The target is an iron-only hydrogenase system regulator from Bacillota, possibly a single domain of it: MEKELNIVGILVDNRPEYAPEVQRVITDFGRCILGRFGIPDPGDRDGLITLVMECDEETRRQMIKRLEDIPGLSLNHMHISRSH

The starting design is a 65-residue minibinder: SFTWAEIYMAAMKSYAESAIKYKRQGDTRKMNLFIRAIKRMADAHPDDEDMKKLYDDLMKRIENA

Computed backbone of the complex, before any changes:
Amino acid sequence: MEKELNIVGILVDNRPEYAPEVQRVITDFGRCILGRFGIPDPGDRDGLITLVMECDEETRRQMIKRLEDIPGLSLNHMHISRSH
Amino acid sequence: SFTWAEIYMAAMKSYAESAIKYKRQGDTRKMNLFIRAIKRMADAHPDDEDMKKLYDDLMKRIENA
Repeated sequence: MEKELNIVGILVDNRPEYAPEVQRVITDFGRCILGRFGIPDPGDRDGLITLVMECDEETRRQMIKRLEDIPGLSLNHMHISRSH
Repeated sequence: SFTWAEIYMAAMKSYAESAIKYKRQGDTRKMNLFIRAIKRMADAHPDDEDMKKLYDDLMKRIENA
């Protein structure tokens, strides 16, 4: 399976009750994550988490599906392509 | 392989599109989350001139949206 570089942005709503579930997904897919950082919302506990991932398409789709099952998230998907 | 600066610049472009989307919806708080993420990524590479140029271009696009 070809490994691809992807960036996933996870906007967590301004209700932080879902943050533990998001963390669980990140932990389960941690082998694919090359880098992570979060941007907290001042005054609230929600934030925007940026993940840099290197994994095959099936693994990426499984992670995205897990995240989509969590209410209150908005996702950005950014495939970084090597054309060759 | 990609450098970290190249990876972050790809994310910055996508996040600027999201910031514009939320600005047009009147959701200033979500717009600002994406703007702060863009700034944090640019600040991770403070001496990278391509990053500075991209940051300035993206901020202008968001302001003008």

The site lies mostly on the target's strands, where hydrophobic Leu5, Ile7, Leu11, Phe37, Ile39, Leu48, Val52, Met78 and Ile80 accompany polar Thr50 and Asn76. Target loops add Asp13, Asp41 and Arg82. The binder meets this surface with its N-terminal loop and first two helices.

All structures and binding effects here are computed, not measured, and may be mistaken. Each variant is compared with the template, the best design so far.

## Ala37 to Ser

Does the binder bind better with Ala37 changed to Ser?

Prediction: No, worse. In helix 2, Ala37 only grazes target Ile39 and Leu48. Ser does likewise and brushes target Thr50, while binder Tyr15 and Leu33 lose some packing. Its hydroxyl probably gives up water without gaining a partner.

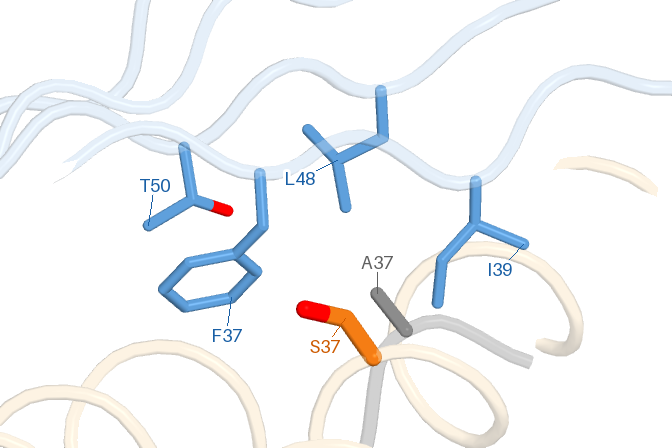
Ala37 (gray) to Ser (orange), with target Ile39, Leu48 and Thr50 in blue. Dashes in these pictures mark polar contacts in a single prediction; some don't hold up in repeat predictions, and the text doesn't count them.

## Tyr15 to Phe

Would changing Tyr15 to Phe make any difference to binding?

Prediction: Yes, it becomes much weaker. Tyr15, in helix 1, rests against target Gly9, Leu48, Thr50 and Asn76 and hydrogen-bonds to Thr50. With Phe, the binder cannot be placed reliably. Only the hydroxyl is removed, suggesting that its hydrogen bond anchors the interface.

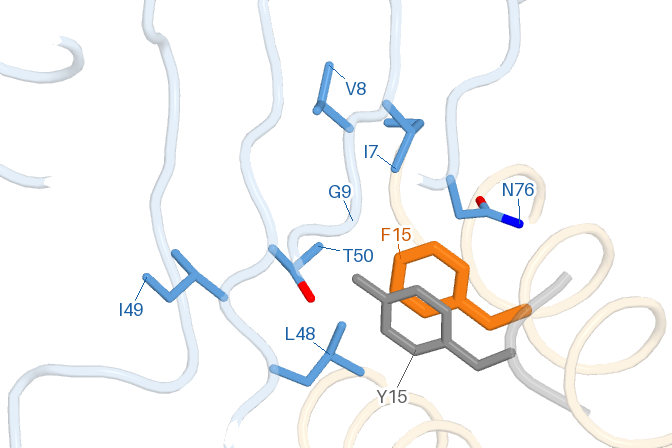
Tyr15 to Phe, with target Gly9, Leu48, Thr50 and Asn76.

## Tyr8 to Met

Is the Tyr8 to Met variant a better binder than the template?

Prediction: No, it is a poorer one. Both side chains reach from helix 1 to target Phe37, but with Met, binder Met41 loses that ring, and binder Tyr15 and Leu33 shed contacts too. A rigid aromatic side chain may support the surrounding packing better.

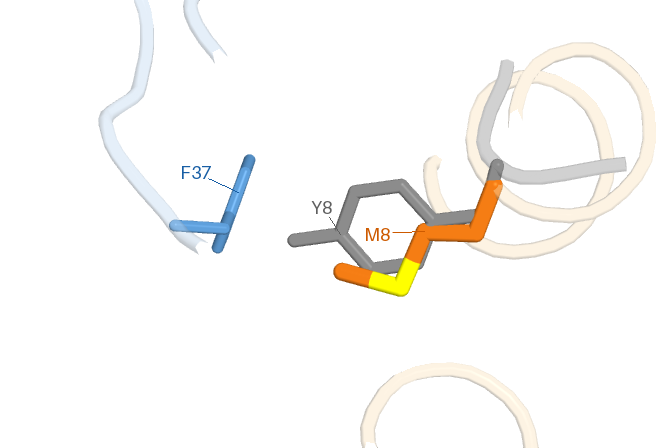
Tyr8 to Met, beside target Phe37.

## Ala10 to Val

Is Ala10 to Val worth making?

Prediction: Probably, as a gain in binding is expected. Ala10, in helix 1, scarcely reaches target Ile7, Met78 and Ile80, whereas Val settles against target Ile7. Fuller hydrophobic contact apparently outweighs packing lost at binder Leu33 and Arg40. Val10 joins the template.

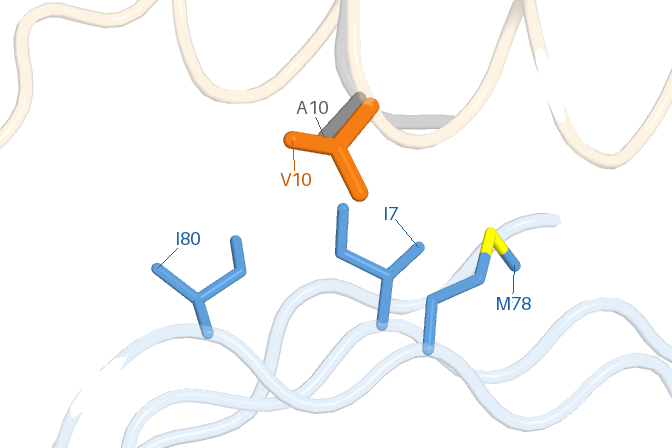
Ala10 to Val, with target Ile7, Met78 and Ile80.

## Ala11 to Ile

Does Ala11 to Ile improve binding?

Prediction: Yes, it does. From helix 1, Ala11 contacts only target Ile7, while Ile also reaches target Thr50 and Met78, probably filling spare room over the strands. Elsewhere, binder Ile7 and Val10 lose their packing with target Ile7, and binder Arg36 gains a hydrogen bond to the backbone of target Pro40. The template now carries Val10 and Ile11.

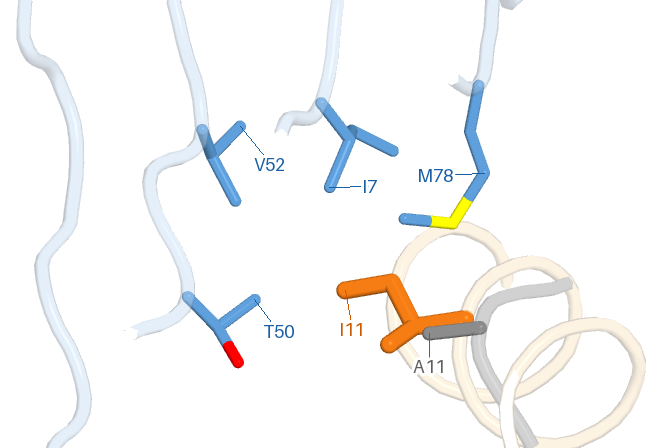
Ala11 to Ile, with target Ile7, Thr50 and Met78.

## Val10 to Ala

Would returning Val10 to Ala alter binding?

Prediction: Yes, it weakens greatly. Either residue touches target Ile80, but with Ala, binder Ile11 loses target Met78, binder Tyr15 loses target Gly9, and binder Ser14 loses its hydrogen bond to target Asn76. Val10 seems to help seat helix 1 even with Ile11 present, and it stays.

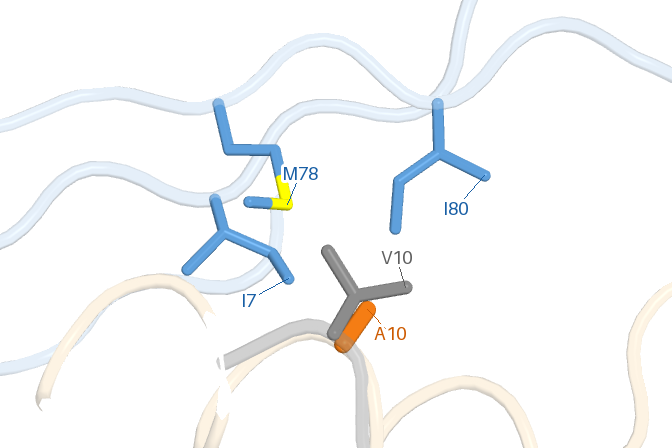
Val10 to Ala, with target Ile7, Met78 and Ile80.

## Asp56 to Asn

Does the Asp56 to Asn variant outperform the template?

Prediction: No, they are on par. Neither residue makes lasting contact with the target from helix 3, which probably explains why the charge matters little. The template keeps Asp56.

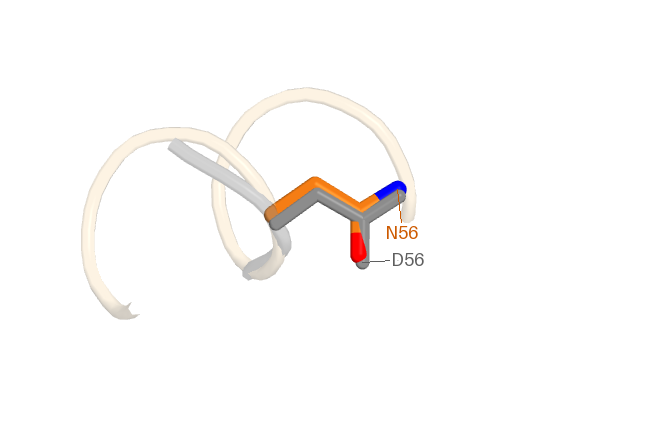
Asp56 to Asn, with no target residue near enough to draw.

## His45 to Lys

Is His45 to Lys a worthwhile change?

Prediction: Probably not, as binding is expected to fall sharply. Neither side chain holds a target contact from this loop, yet binder Leu33 comes away from target Asp41, and binder Arg36 from target Ile39. The effect may be indirect; the contacts do not explain its size.

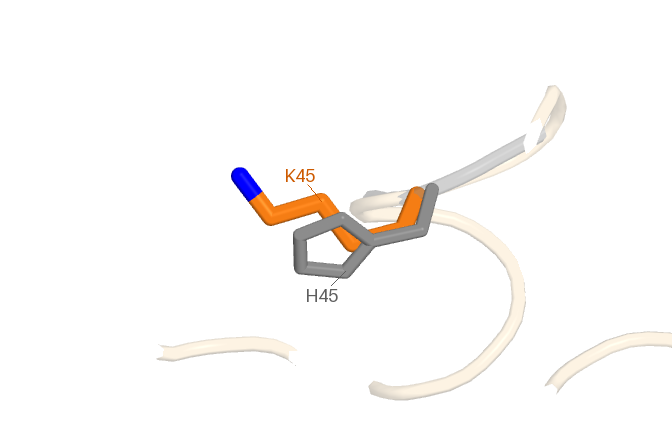
His45 to Lys, with no target residue near enough to draw.

## Tyr8 to Phe

Is binding better after changing Tyr8 to Phe?

Prediction: No, about the same. Tyr8 only skims target Phe37 in the current template, while Phe lies against it. Together with the earlier Met variant, this suggests that the ring matters and the hydroxyl is dispensable. Tyr8 stays.

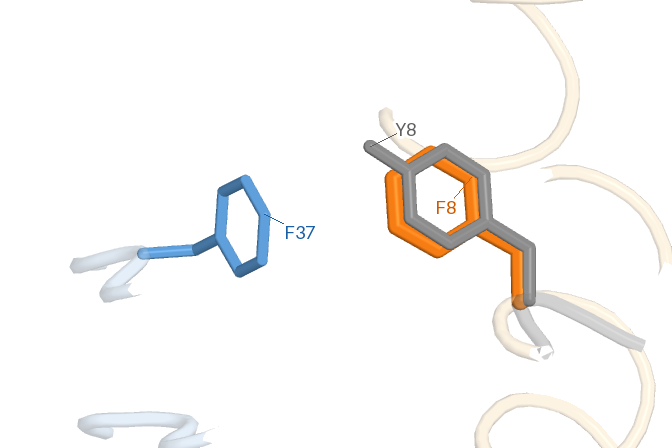
Tyr8 to Phe, beside target Phe37.

## Phe34 to Ser

Would the Phe34 to Ser variant bind any differently from the template?

Prediction: Yes, far more weakly. Phe34, in helix 2, covers target Leu11 and Leu48. With Ser, no dependable arrangement of the complex emerges. A small polar side chain presumably leaves those leucines without a hydrophobic partner.

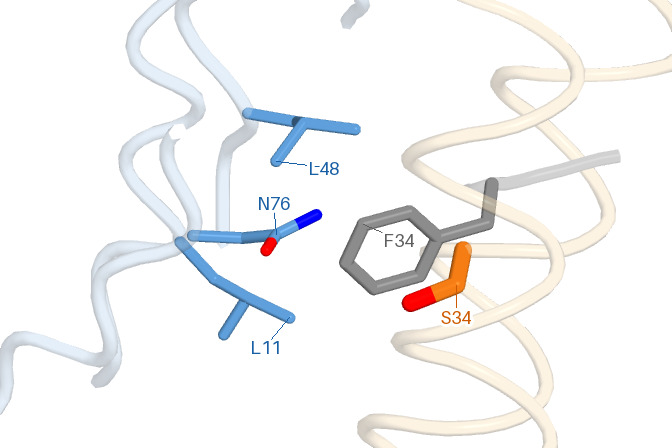
Phe34 to Ser, with target Leu11 and Leu48.

## Arg29 to Tyr

Is the Arg29 to Tyr variant a stronger binder than the template?

Prediction: No, a weaker one. Arg29, in helix 2, forms a salt bridge with target Asp41, whereas neutral Tyr merely brushes target Asn14 and Arg45. Binder Leu33 and Arg36 also lose contacts along target Ile39 to Asp41, so the charge pair may secure this edge.

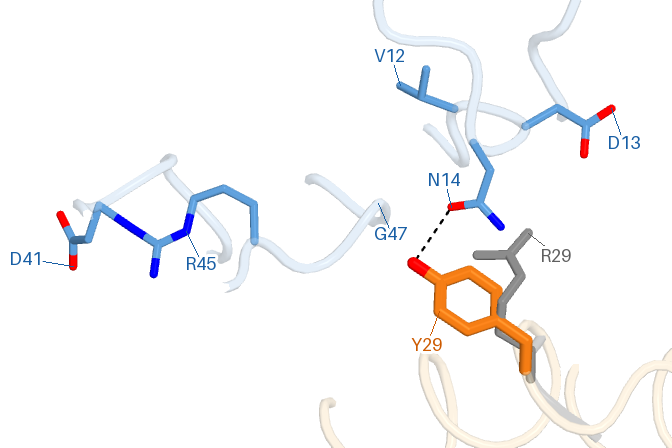
Arg29 to Tyr, with target Asn14, Asp41 and Arg45.

## Ile11 to Asp

Would Ile11 to Asp pay off?

Prediction: Probably not, as a large loss of binding is expected. Asp keeps contact with target Ile7 but loses target Thr50 and Met78, and binder Val10 and Phe34 lose packing too. Burying a negative charge on this largely nonpolar patch is likely costly.

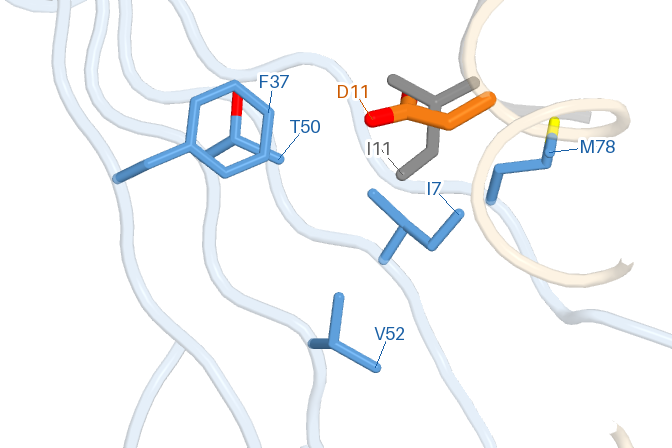
Ile11 to Asp, with target Ile7, Thr50 and Met78.

## Ile11 to Val

Does Ile11 to Val strengthen binding?

Prediction: No, it is about the same. Val preserves the contacts with target Ile7, Thr50 and Met78, and a salt bridge appears between binder Lys30 and target Asp46. A slightly smaller branched hydrophobic residue seems sufficient. The template keeps Ile11.

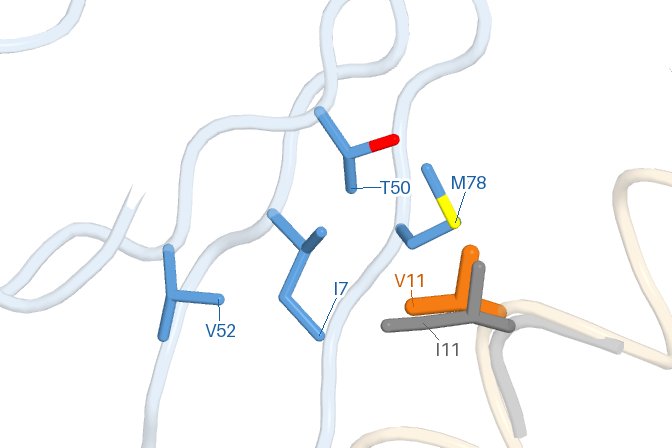
Ile11 to Val, with target Ile7, Thr50 and Met78.

## Ile11 to Arg

Would Ile11 to Arg affect binding?

Prediction: Yes, it becomes far weaker. Ile fits against target Ile7, Thr50 and Met78, but the Arg variant has no trustworthy placement from which to read contacts. Arg is probably too long and too polar for this space.

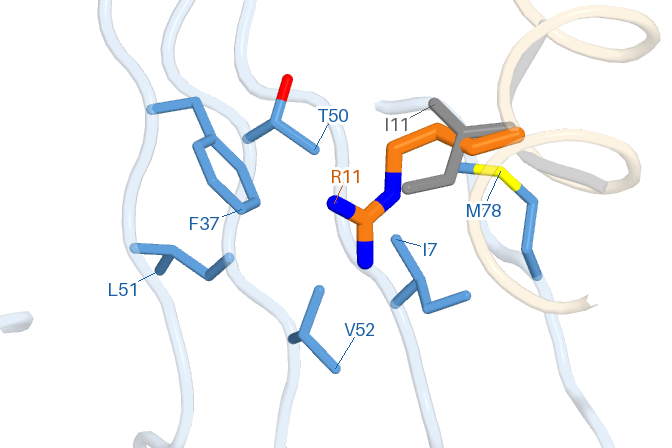
Ile11 to Arg, overlaid on the template's pose, with target Ile7, Thr50 and Met78.

## Leu33 to Lys

Does Leu33 to Lys give a better binder than the template?

Prediction: No, a much poorer one. Leu33, in helix 2, lies against target Ile39, Asp41 and Gly47. Lys instead meets target Leu11, Asp46 and Gly47, with a salt bridge to Asp44 and a hydrogen bond to the Asp46 backbone. Meanwhile binder Ile11 loses target Met78, and binder Tyr15 loses target Gly9 and Asn76. The new polar bonds apparently cannot repay the disturbed central packing.

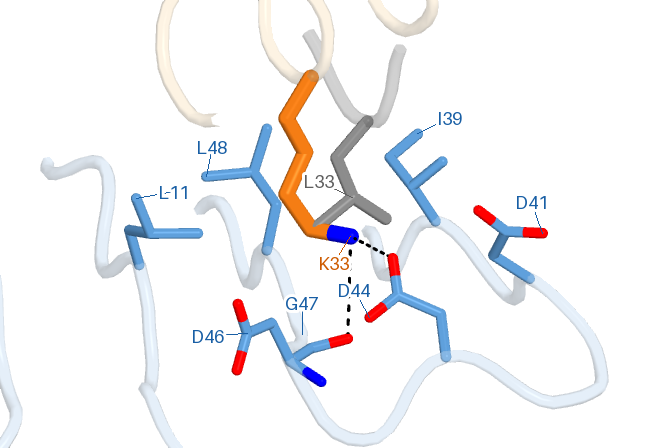
Leu33 to Lys, with target Ile39, Asp41, Asp44 and Asp46.

## Phe34 to Tyr

Is there anything to gain from Phe34 to Tyr?

Prediction: Not for binding, where essentially no difference is expected. Tyr still covers target Leu11 and Leu48, so the ring that Ser lacks seems to be what counts. Added contacts, including a hydrogen bond from binder Tyr22 to target Ser74, bring no clear benefit. Phe34 stays.

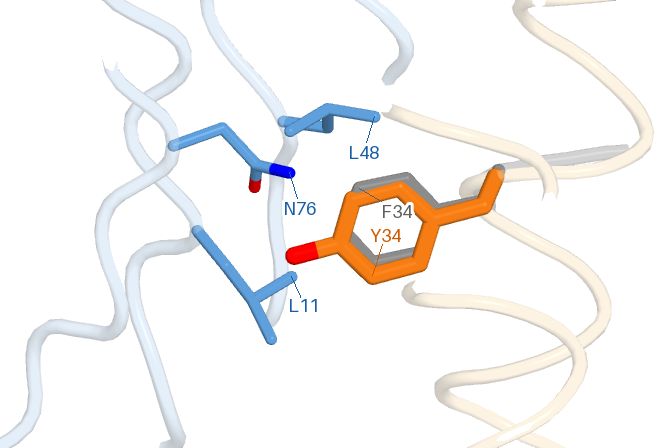
Phe34 to Tyr, with target Leu11 and Leu48.

## Phe2 to Ser

Does the binder hold the target better with Phe2 changed to Ser?

Prediction: No, worse. From the N-terminal loop, Phe2 nestles against target Leu5, Ile80, Ser81 and Arg82, while Ser makes no persistent contact. The ring probably fastens this end of the binder.

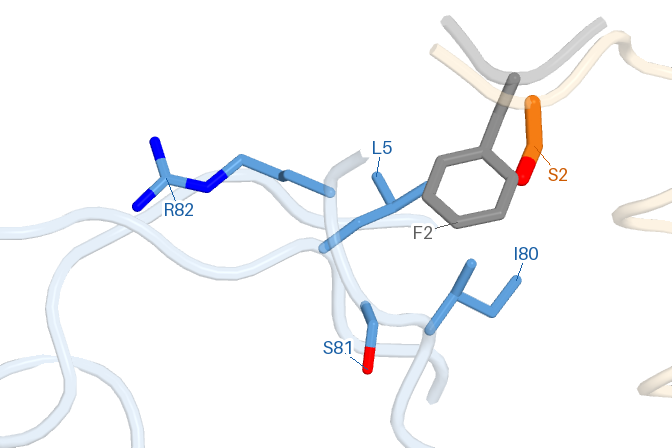
Phe2 to Ser, with target Leu5, Ile80, Ser81 and Arg82.

## What this target wants

The best design carries Ala10 to Val and Ala11 to Ile. It has a confidently modelled interface and is predicted to bind far better than the starting design.

Its sequence is: SFTWAEIYMVIMKSYAESAIKYKRQGDTRKMNLFIRAIKRMADAHPDDEDMKKLYDDLMKRIENA

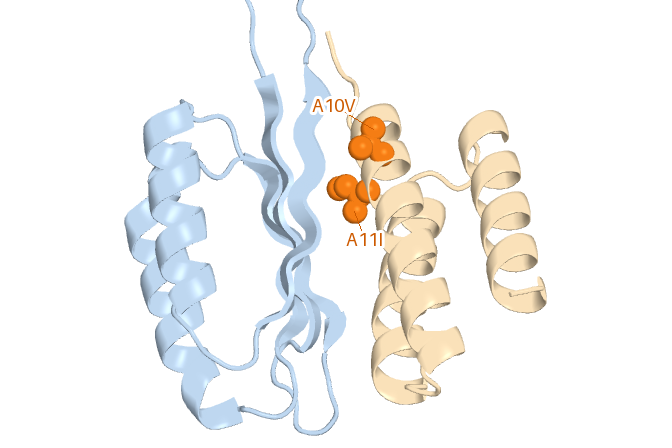
The final complex, with the target pale blue, the binder pale orange, and binder Val10 and Ile11 as orange spheres.

The predictions favor branched hydrophobic side chains over target Ile7, Met78 and Ile80: Val at binder position 10, and Ile or Val at 11. They favor binder Tyr15, whose hydroxyl bonds to target Thr50. Aromatic rings are also preferred at binder position 2, where Phe meets target Leu5 and Ile80, and at 8 and 34, where either Phe or Tyr serves. Along helix 2, the favored binder residues are Arg29, paired with target Asp41, and nonpolar Leu33 and Ala37.

In the binder, the predictions argue against charge at 11, Lys at 33 or 45, Ser at 37, shrinking 10 or 11 to Ala, and giving up those rings, the Tyr15 hydroxyl or the Arg29 salt bridge. Extra polar contacts at the rim are not expected to help when they cost packing at the center.